Substitutions in an antibody Fv against a Vallitalea phosphoesterase

The target is a phosphoesterase from Vallitalea: MKILVISDTHGNLRNVIKVIKDTKDIDRIIHLGDYERDVEELEIISNVPIDFVPGNCDFNSYAPREKILDFYGLKIFITHGHYYDVKWEYDTILKAAKQKKVDLVLFGHTHVSLVENIDDITIINPGSISLPRDGKGCSFGILEIENNGKFHITIKKMEKKQKNY

The starting antibody Fv is: VH: QVQLVQSGAEVKKPGASVKVSCKAFGYTFIDFSIHWVRQAPGQGLEWVGWINAYTGSTNYAQKFQGRVTMTRDTSISTAYMELSRLRSDDTAVYYCARDGPDDDSDGSMAYWGQGTMVTVSS VL: DIQMTQSPSSVSASVGDRVTIACRASQSISDALNWYQQRPGKAPQLLIYAADDLYSGVPSRFSGSGSGTDFTLTINSLQPEDFATYYCQQYLTRHFTFGGGTKLEIK

Modelled complex:
């Protein structure tokens, strides 16, 4: 199973559309918020299931603020992250992840990509595909999950434009 | 129309405690943190701390550690700040404030209560 | 804690003037800086966040600049309603700190 992990699209789908076109065999998308309404457009474009959560800019959302996904026994906690103060620290989100007995945490909000392993939990931020803040360019995650629950996560930067002269 | 409405002015003696309330209107209370900021007469702004309305987690300025307790009641959309062992230099206007709506504006106090005057005198 | 130093402590200016107010951090705070306006007897109001982002509804005569340790608030074409005290505040760490304030007086 290959999952495209994106966050913080902020109304600009140009890069995510390119990633969907250029990435073979995407089975699902996870959108980590800002903006939830971008998911409505992506559902039309992508033809794959999309799991999503609202971000801090998604006012009056009726969507669940957080979810636990289960793929082949791998338990994945998804949230935008602002509820857990991820701009300043990870202790609160890790405490929540431990209480929920999850293997992975996917979050956004900071617009800064991250992959870290702490106490047998992997925390992952794909960065912003539209509006990065780490000076490293627009980014996204590719999460691959085997049918035994093993996983591999890659943070990718936007590809160089292909020139056809 | 986001609005924060604070409890009324208080006069306290040294050694007492005070509990100030901040009731939120016009938004989903658990979606934003509440900050507390004080201003002594003729002085500048001083950050006291914040409470995460979703988790209940708190973060206090070192100066107030051990004397301040911030809580919230999500059922009535209300945050509280309690300051104990009051001294005369705790005399100030105490404000509650909420973060702004944008990604860059958490930690940026966009909406403020009207302030609560706390006077500590013998 | 990160100390924030504002200068000047007060400034007098006339309607229509350009005014600048400085804020210096004791260590780099990247762009994690807010500016507030406080009119007499009122609660503070957010003007600028992230050093240079204008908050919704704030007039375009206000602008912010800087990064790292040195920051500036600029008011172009000063108006009578701009008579107030201005505060900077850092939010890089979760122990927030304010500058001492700059009082803007209209001549």
């Amino acid at each position: 199973m290959k999952i495209l992990v994106i966050s913080d699209t902020h109304g600009n789908l140009r890069n995510v559309i390119k990633v969907i076109k250029d990435t073979k065999d995407i089975d699902r998308i996870i959108h980590l918020g800002d903006y939830e309404r971008d998911v409505e457009e992506l559902e039309i474009i992508s033809n794959v299931p999309i799991d999503f959560v609202p971000g801090n800019c998604d006012f009056n959302s009726y969507a669940p603020r957080e979810k636990i996904l289960d793929f082949y026994g791998l338990k994945i906690f998804i949230t935008h992250g602002h509820y857990y103060d991820v701009k300043w620290e990870y202790d609160t989100i890790l405490k929540a992840a431990k209480q929920k007995k999850v293997d992975l945490v996917l979050f956004g909000h900071t617009h800064v990509s991250l992959v870290e392993n702490i106490d047998d939990i992997t925390i992952i931020n794909p960065g912003s595909i539209s509006l990065p803040r780490d000076g490293k360019g627009c980014s996204f995650g590719i999460l691959e999950i085997e049918n035994n629950g093993k996983f591999h996560i890659t943070i990718k930067k936007m590809e160089k434009k292909q020139k056809n002269y | 129309q986001v609005q924060l409405v604070q409890s009324g002015a208080e006069v306290k003696k040294p050694g007492a405690s005070v509990k100030v309330s901040c009731k939120a209107f016009g938004y989903t209370f658990i979606d934003f943190s509440i900050h507390w900021v004080r201003q002594a007469p003729g002085q500048g702004l001083e950050w006291v701390g914040w409470i995460n309305a979703y988790t209940g987690s708190t973060n206090y300025a070192q100066k107030f550690q051990g004397r301040v307790t911030m809580t919230r009641d999500t059922s009535i959309s209300t945050a509280y700040m309690e300051l104990s062992r009051l001294r005369s230099d705790d005399t100030a206007v105490y404000y509650c404030a909420r973060d702004g709506p944008d990604d860059d504006s958490d930690g940026s106090m966009a909406y403020w209560g009207q302030g609560t005057m706390v006077t500590v005198s013998s | 804690d990160i100390q924030m130093t504002q200068s000047p402590s007060s400034v007098s200016a006339s309607v229509g003037d350009r005014v600048t107010i400085a804020c210096r951090a004791s260590q780099s705070i990247s762009d994690a800086l807010n500016w507030y306006q406080q009119r007499p007897g009122k609660a503070p109001q957010l003007l600028i966040y992230a050093a240079d982002d204008l908050y919704s509804g704030v007039p375009s005569r206000f602008s912010g600049s800087g990064s790292g340790t040195d920051f500036t608030l600029t008011i172009n074409s000063l108006q009578p309603e701009d008579f107030a005290t201005y505060y900077c505040q850092q939010y890089l760490t979760r122990h927030f700190t304010f500058g001492g304030g700059t009082k803007l007086e209209i001549k």

The site combines helical target residues, including Lys87 and Trp88, with loops bearing Phe59, Arg65, Glu66, Tyr83, Tyr84, Asp85, Glu89, His109 and Arg133. Antibody residues are labelled heavy-chain or light-chain and numbered sequentially along each chain. All structures and outcomes are computed rather than measured, with each effect drawn from a comparison of predicted interfaces.

1. The first design is heavy-chain p.Asp31Arg + light-chain p.Leu92Ile. The aspartate forms a salt bridge with target Arg65 and a hydrogen bond with Tyr83, while the leucine grazes target Trp88. Predicted binding after the change: greatly reduced. No reliable pose emerges. Repulsion between the new arginine and target Arg65 is plausible, though neither substitution is tested alone. The start remains the working design.

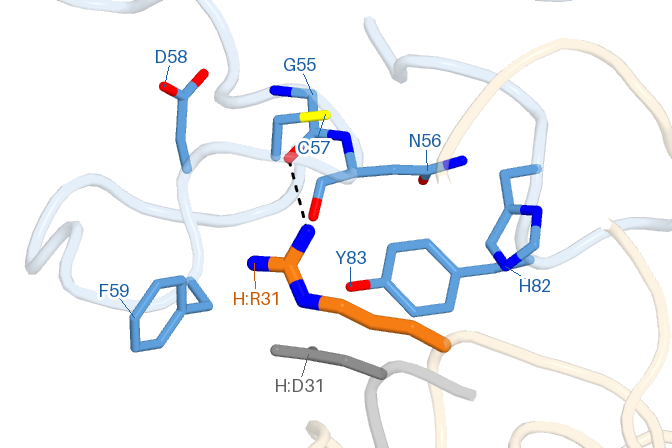
Heavy-chain p.Asp31Arg is shown near target Phe59, His82 and Tyr83, with the old side chain gray, the new one orange and target residues blue. These views use one predicted model apiece and draw its polar contacts as dashes; the description keeps to bonds found in a majority of the models.

2. Next comes heavy-chain p.Thr55Trp + light-chain p.Arg94Phe. The threonine rests against target Tyr84 and Thr92, and the arginine meets target Trp88 and pairs with Glu89. This variant is predicted to be about as effective a binder as the working design, which is retained. Tryptophan extends to target Ala96 and Gln99, while phenylalanine keeps only Trp88. Added packing may offset the lost salt bridge.

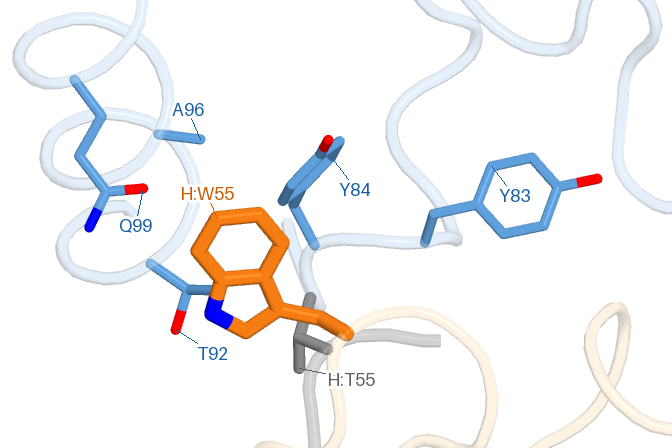
Heavy-chain p.Thr55Trp is shown with target Tyr84, Thr92, Ala96 and Gln99.

3. Consider heavy-chain p.Asp106Glu + light-chain p.Arg94Lys. The aspartate, in CDR-H3, pairs with target Lys87, touches Trp88 and hydrogen-bonds to His109. The arginine pairs with target Glu89. The substitutions probably leave the antibody binding more tightly, according to the prediction, and both enter the working design. Glutamate loses the salt bridge and nears target Asp85, but now packs against His109 as well as bonding to it. Lysine preserves the bridge to target Glu89. The altered lengths may fit better while conserving charge.

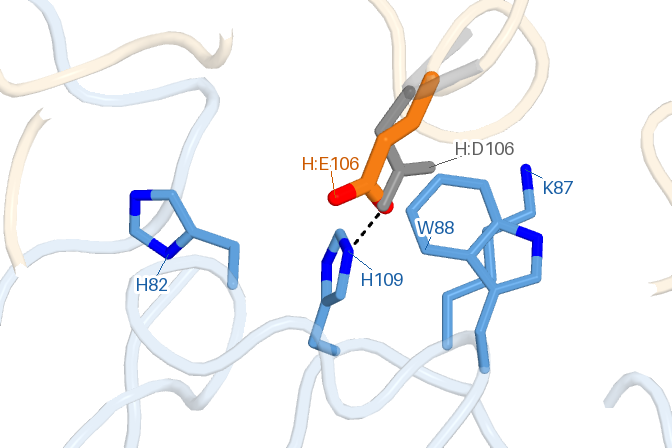
Heavy-chain p.Asp106Glu is shown with target Lys87, Trp88 and His109.

4. This design carries light-chain p.Ala32Asp + p.Tyr91Arg. The alanine has no lasting contact, while the tyrosine lies against target Lys87 and bonds through its backbone to Trp88. With these substitutions, predicted affinity rises, and both are kept. The new aspartate forms a salt bridge with target Lys87, and arginine retains the backbone bond. The bridge may outweigh both the arginine's like charge beside that lysine and a lost pairing of heavy-chain Asp104 with target Arg133.

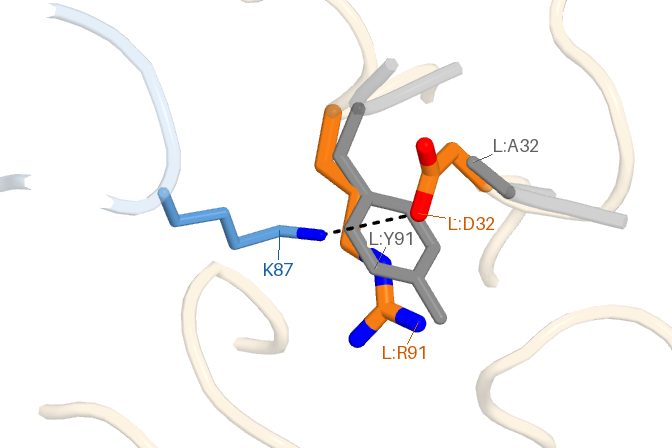
Light-chain p.Ala32Asp + p.Tyr91Arg is shown with target Lys87.

5. Now take heavy-chain p.Tyr54Arg + p.Asp102Glu. The tyrosine, in CDR-H2, nestles among target Arg65, Tyr83 and Tyr84 and hydrogen-bonds to Glu66. The aspartate skims target Asn56. In brief, the prediction is far worse, and the pair is dropped. Of the tyrosine's contacts, arginine keeps only target Tyr83, and it brings positive charge near Arg65. Glutamate stays peripheral. Lost aromatic packing and repulsion are likely contributors.

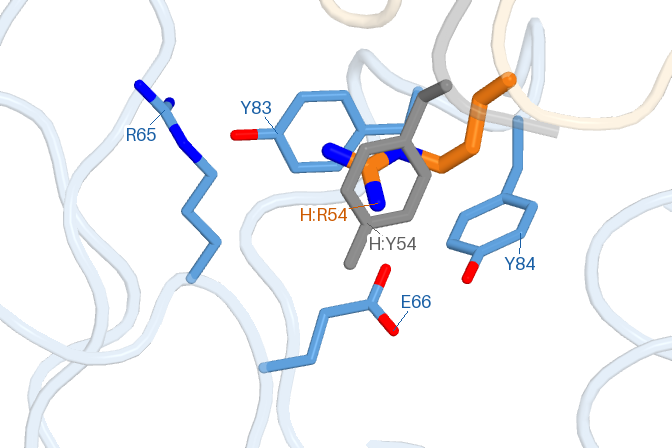
Heavy-chain p.Tyr54Arg is shown with target Arg65, Glu66, Tyr83 and Tyr84.

6. In heavy-chain p.Ser57Asn + p.Pro101Phe, the outgoing serine brushes target Asp85 and Thr92, and the proline sits against target Phe59. In the presence of this pair, modelled binding appears enhanced, so both join the working design. Neither new side chain makes much contact, leaving no direct explanation. The benefit may be indirect: target Asp85 gains packing from heavy-chain Trp50 and a salt bridge from light-chain Lys94, and no longer lies close to heavy-chain Glu106.

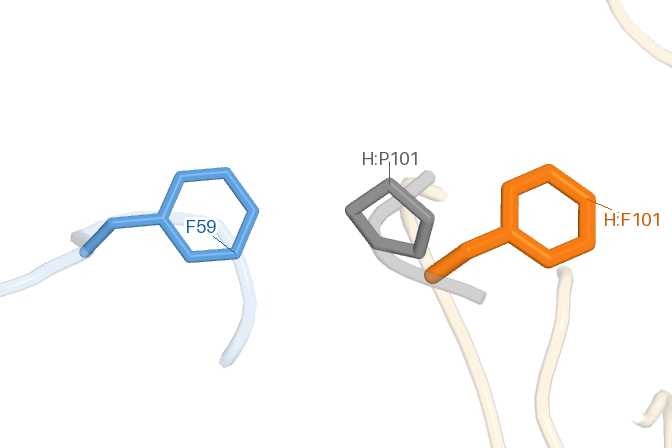
Heavy-chain p.Pro101Phe is shown with target Phe59.

7. The next design is heavy-chain p.Tyr54Phe + light-chain p.Phe96Gln. The tyrosine hydrogen-bonds to target Glu66, and the phenylalanine leans on target Trp88. Predicted binding after the change: reduced, so the working design stands. The new ring preserves the tyrosine's packing but lacks its hydrogen bond, while glutamine scarcely reaches target Trp88. The recently gained contacts with target Asp85 also disappear. Either the missing hydroxyl or the missing light-chain ring could be responsible.

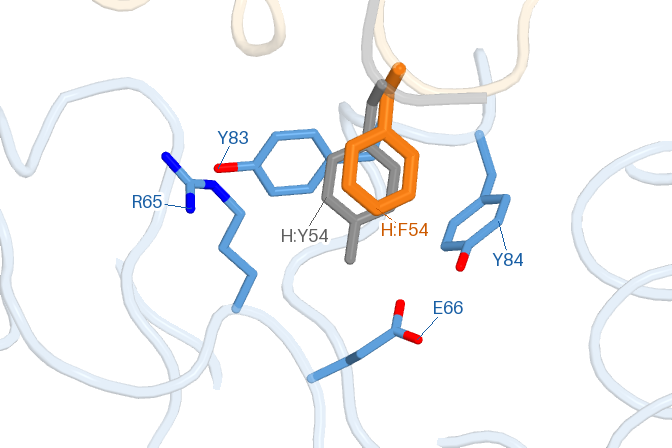
Heavy-chain p.Tyr54Phe is shown with target Arg65, Glu66, Tyr83 and Tyr84.

8. Heavy-chain p.Asp103Ile + p.Glu106Ile alters CDR-H3. The aspartate touches target Cys57 and pairs with Arg133, though it lies near Asp34. The glutamate hydrogen-bonds to target His109. This variant is predicted to be a much weaker binder than the working design and is set aside. Both isoleucines pack against the target, but the aspartate's salt bridge and the glutamate's hydrogen bond are gone. Nonpolar contact seems a poor replacement in this polar region.

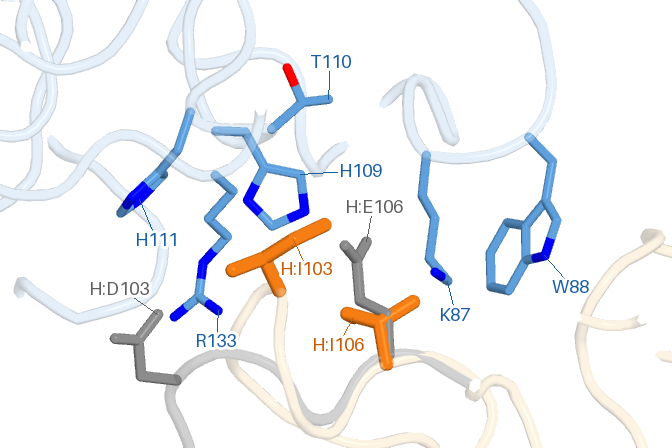
Heavy-chain p.Asp103Ile + p.Glu106Ile is shown with target Lys87, Trp88, His109 and Arg133, the old antibody overlaid on the new pose.

9. Consider heavy-chain p.Phe32His + light-chain p.Lys94Ile. The phenylalanine contacts target Phe59, while the lysine lies along target Trp88 and bridges Asp85 and Glu89. The pair is expected to leave the antibody binding far less tightly and is not kept. Histidine finds no stable partner, and isoleucine retains only target Trp88. Lost aromatic contact and lost salt bridges may both matter, although design 2 suggests that this positive charge can be spared in some settings.

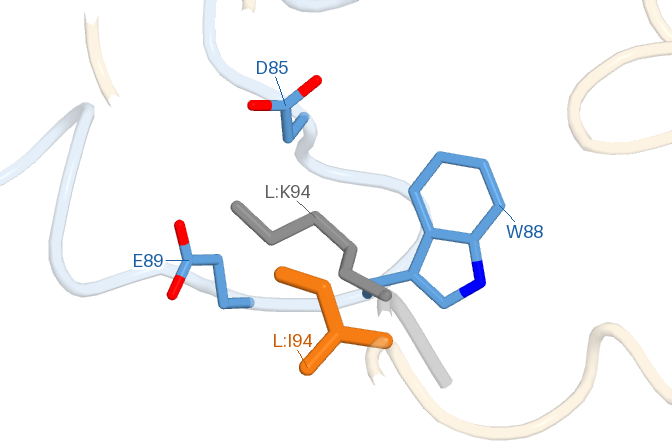
Light-chain p.Lys94Ile is shown with target Asp85, Trp88 and Glu89.

10. Heavy-chain p.Gly107Ala + light-chain p.Leu92Tyr replaces residues that only graze target Trp88. With these substitutions, computed affinity falls sharply, and neither is kept. Alanine makes no persistent contact, and tyrosine remains marginal. The pose shifts, and heavy-chain Tyr54 loses target Arg65 and Glu66. Added bulk or the loss of glycine's backbone freedom may disturb how the loops sit.

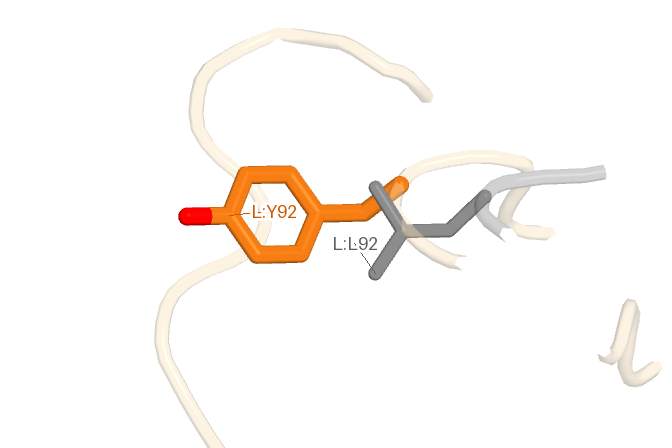
Light-chain p.Leu92Tyr is shown with no target residue near enough to draw.

11. Next is heavy-chain p.Asp99Ser + p.Phe101Pro. The aspartate lightly touches target Trp88, as the phenylalanine does target Phe59. In a word, the prediction is worse, and the working design is unchanged. Serine has no steady partner, and proline regains packing against target Phe59, but light-chain Lys94 loses its bridge to target Asp85. Together with design 6, this hints at an indirect role for the phenylalanine, though neither comparison isolates it.

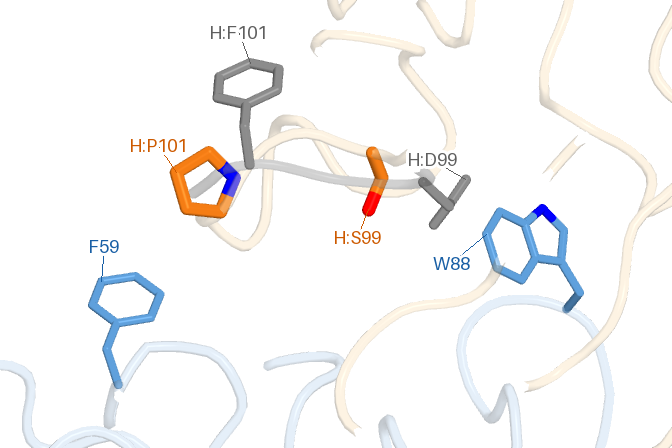
Heavy-chain p.Asp99Ser + p.Phe101Pro is shown with target Phe59 and Trp88.

12. Now take heavy-chain p.Glu106Leu + light-chain p.Lys94Arg. The glutamate contacts target Lys87 and Trp88 and bonds to His109, while the lysine pairs with target Asp85 and Glu89. In the presence of the substitutions, modelled binding appears greatly diminished, so they are dropped. Arginine keeps the salt bridges and leucine the packing, but the hydrogen bond vanishes, and heavy-chain Asp103 loses target Arg133. As in design 8, an acid seems preferable at heavy-chain position 106.

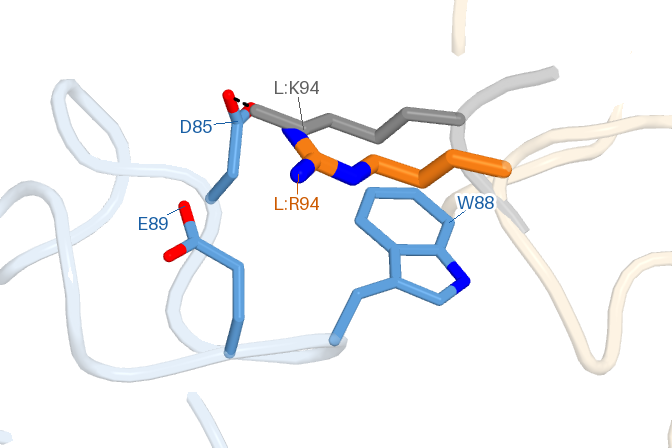
Light-chain p.Lys94Arg is shown with target Asp85, Trp88 and Glu89.

13. This design carries heavy-chain p.Thr55Asn + light-chain p.Arg91Tyr. The threonine rests on target Tyr84, and the arginine sits near target Lys87 with its backbone bonded to Trp88. Predicted binding after the change: reduced, and neither is adopted. Asparagine loses the threonine's packing, which may be the cost. Tyrosine keeps the backbone bond and packs against target Lys87, so local contacts reveal no advantage for arginine.

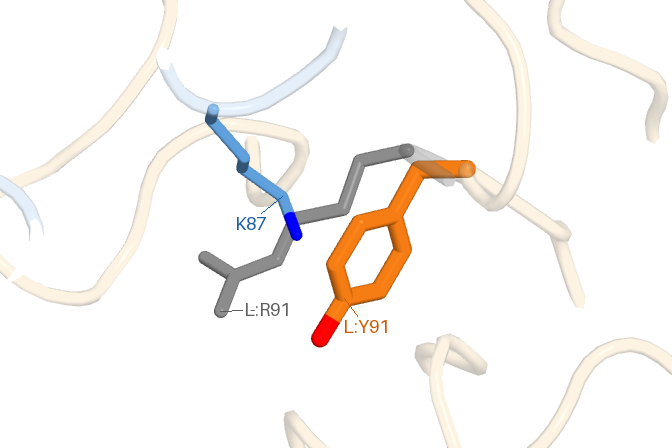
Light-chain p.Arg91Tyr is shown with target Lys87.

14. In heavy-chain p.Asp102Phe + light-chain p.Phe96Tyr, the outgoing aspartate skims target Asn56 and Cys57, and the outgoing phenylalanine contacts target Trp88. This variant is predicted to be a much weaker binder and is set aside. The new phenylalanine meets target Cys57, and tyrosine keeps Trp88. However, heavy-chain Trp50 and Tyr54 lose packing against target Trp88 and Arg65, respectively. The larger side chains may unsettle established contacts.

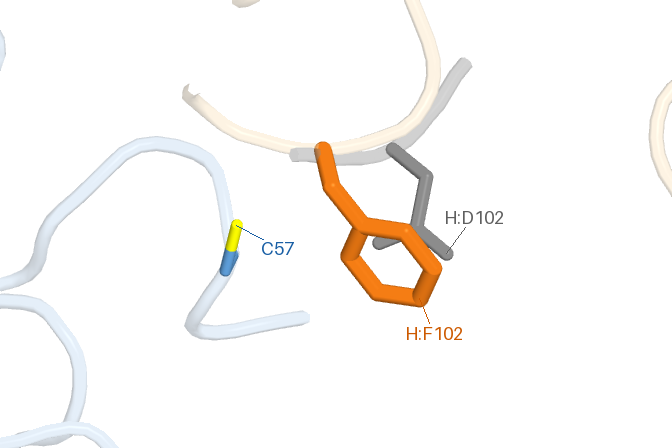
Heavy-chain p.Asp102Phe is shown with target Cys57.

The best overall is design 6, with a confidently modelled interface and predicted binding far better than the start. It carries heavy-chain p.Ser57Asn + p.Pro101Phe + p.Asp106Glu and light-chain p.Ala32Asp + p.Tyr91Arg + p.Arg94Lys.

Its sequence is: VH: QVQLVQSGAEVKKPGASVKVSCKAFGYTFIDFSIHWVRQAPGQGLEWVGWINAYTGNTNYAQKFQGRVTMTRDTSISTAYMELSRLRSDDTAVYYCARDGFDDDSEGSMAYWGQGTMVTVSS VL: DIQMTQSPSSVSASVGDRVTIACRASQSISDDLNWYQQRPGKAPQLLIYAADDLYSGVPSRFSGSGSGTDFTLTINSLQPEDFATYYCQQRLTKHFTFGGGTKLEIK

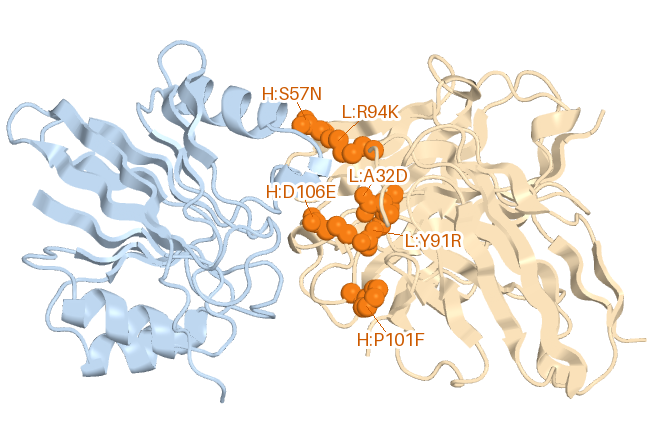
The final complex is shown with the target pale blue, the antibody pale orange and side chains that differ from the start as orange spheres.

Because substitutions come in pairs, the target's preferences at single positions are inferences. On the heavy chain, the predictions favor acids at 31, 103 and 106, facing target Arg65, Arg133 and His109, respectively. They also favor heavy-chain Phe32 against target Phe59, heavy-chain Tyr54 for its ring and its bond to target Glu66, and a side chain at heavy-chain 55 that packs against target Tyr84. Heavy-chain Phe101 may help indirectly, while heavy-chain Trp50 and Asn52 contact the target but are never varied.

On the light chain, the predictions favor Asp32 together with Arg91 near target Lys87, Lys94 between target Asp85 and Glu89, and Phe96 against target Trp88. They disfavor positive charge beside target Arg65, hydrophobic replacements for the CDR-H3 acids tested, and added bulk that displaces existing contacts.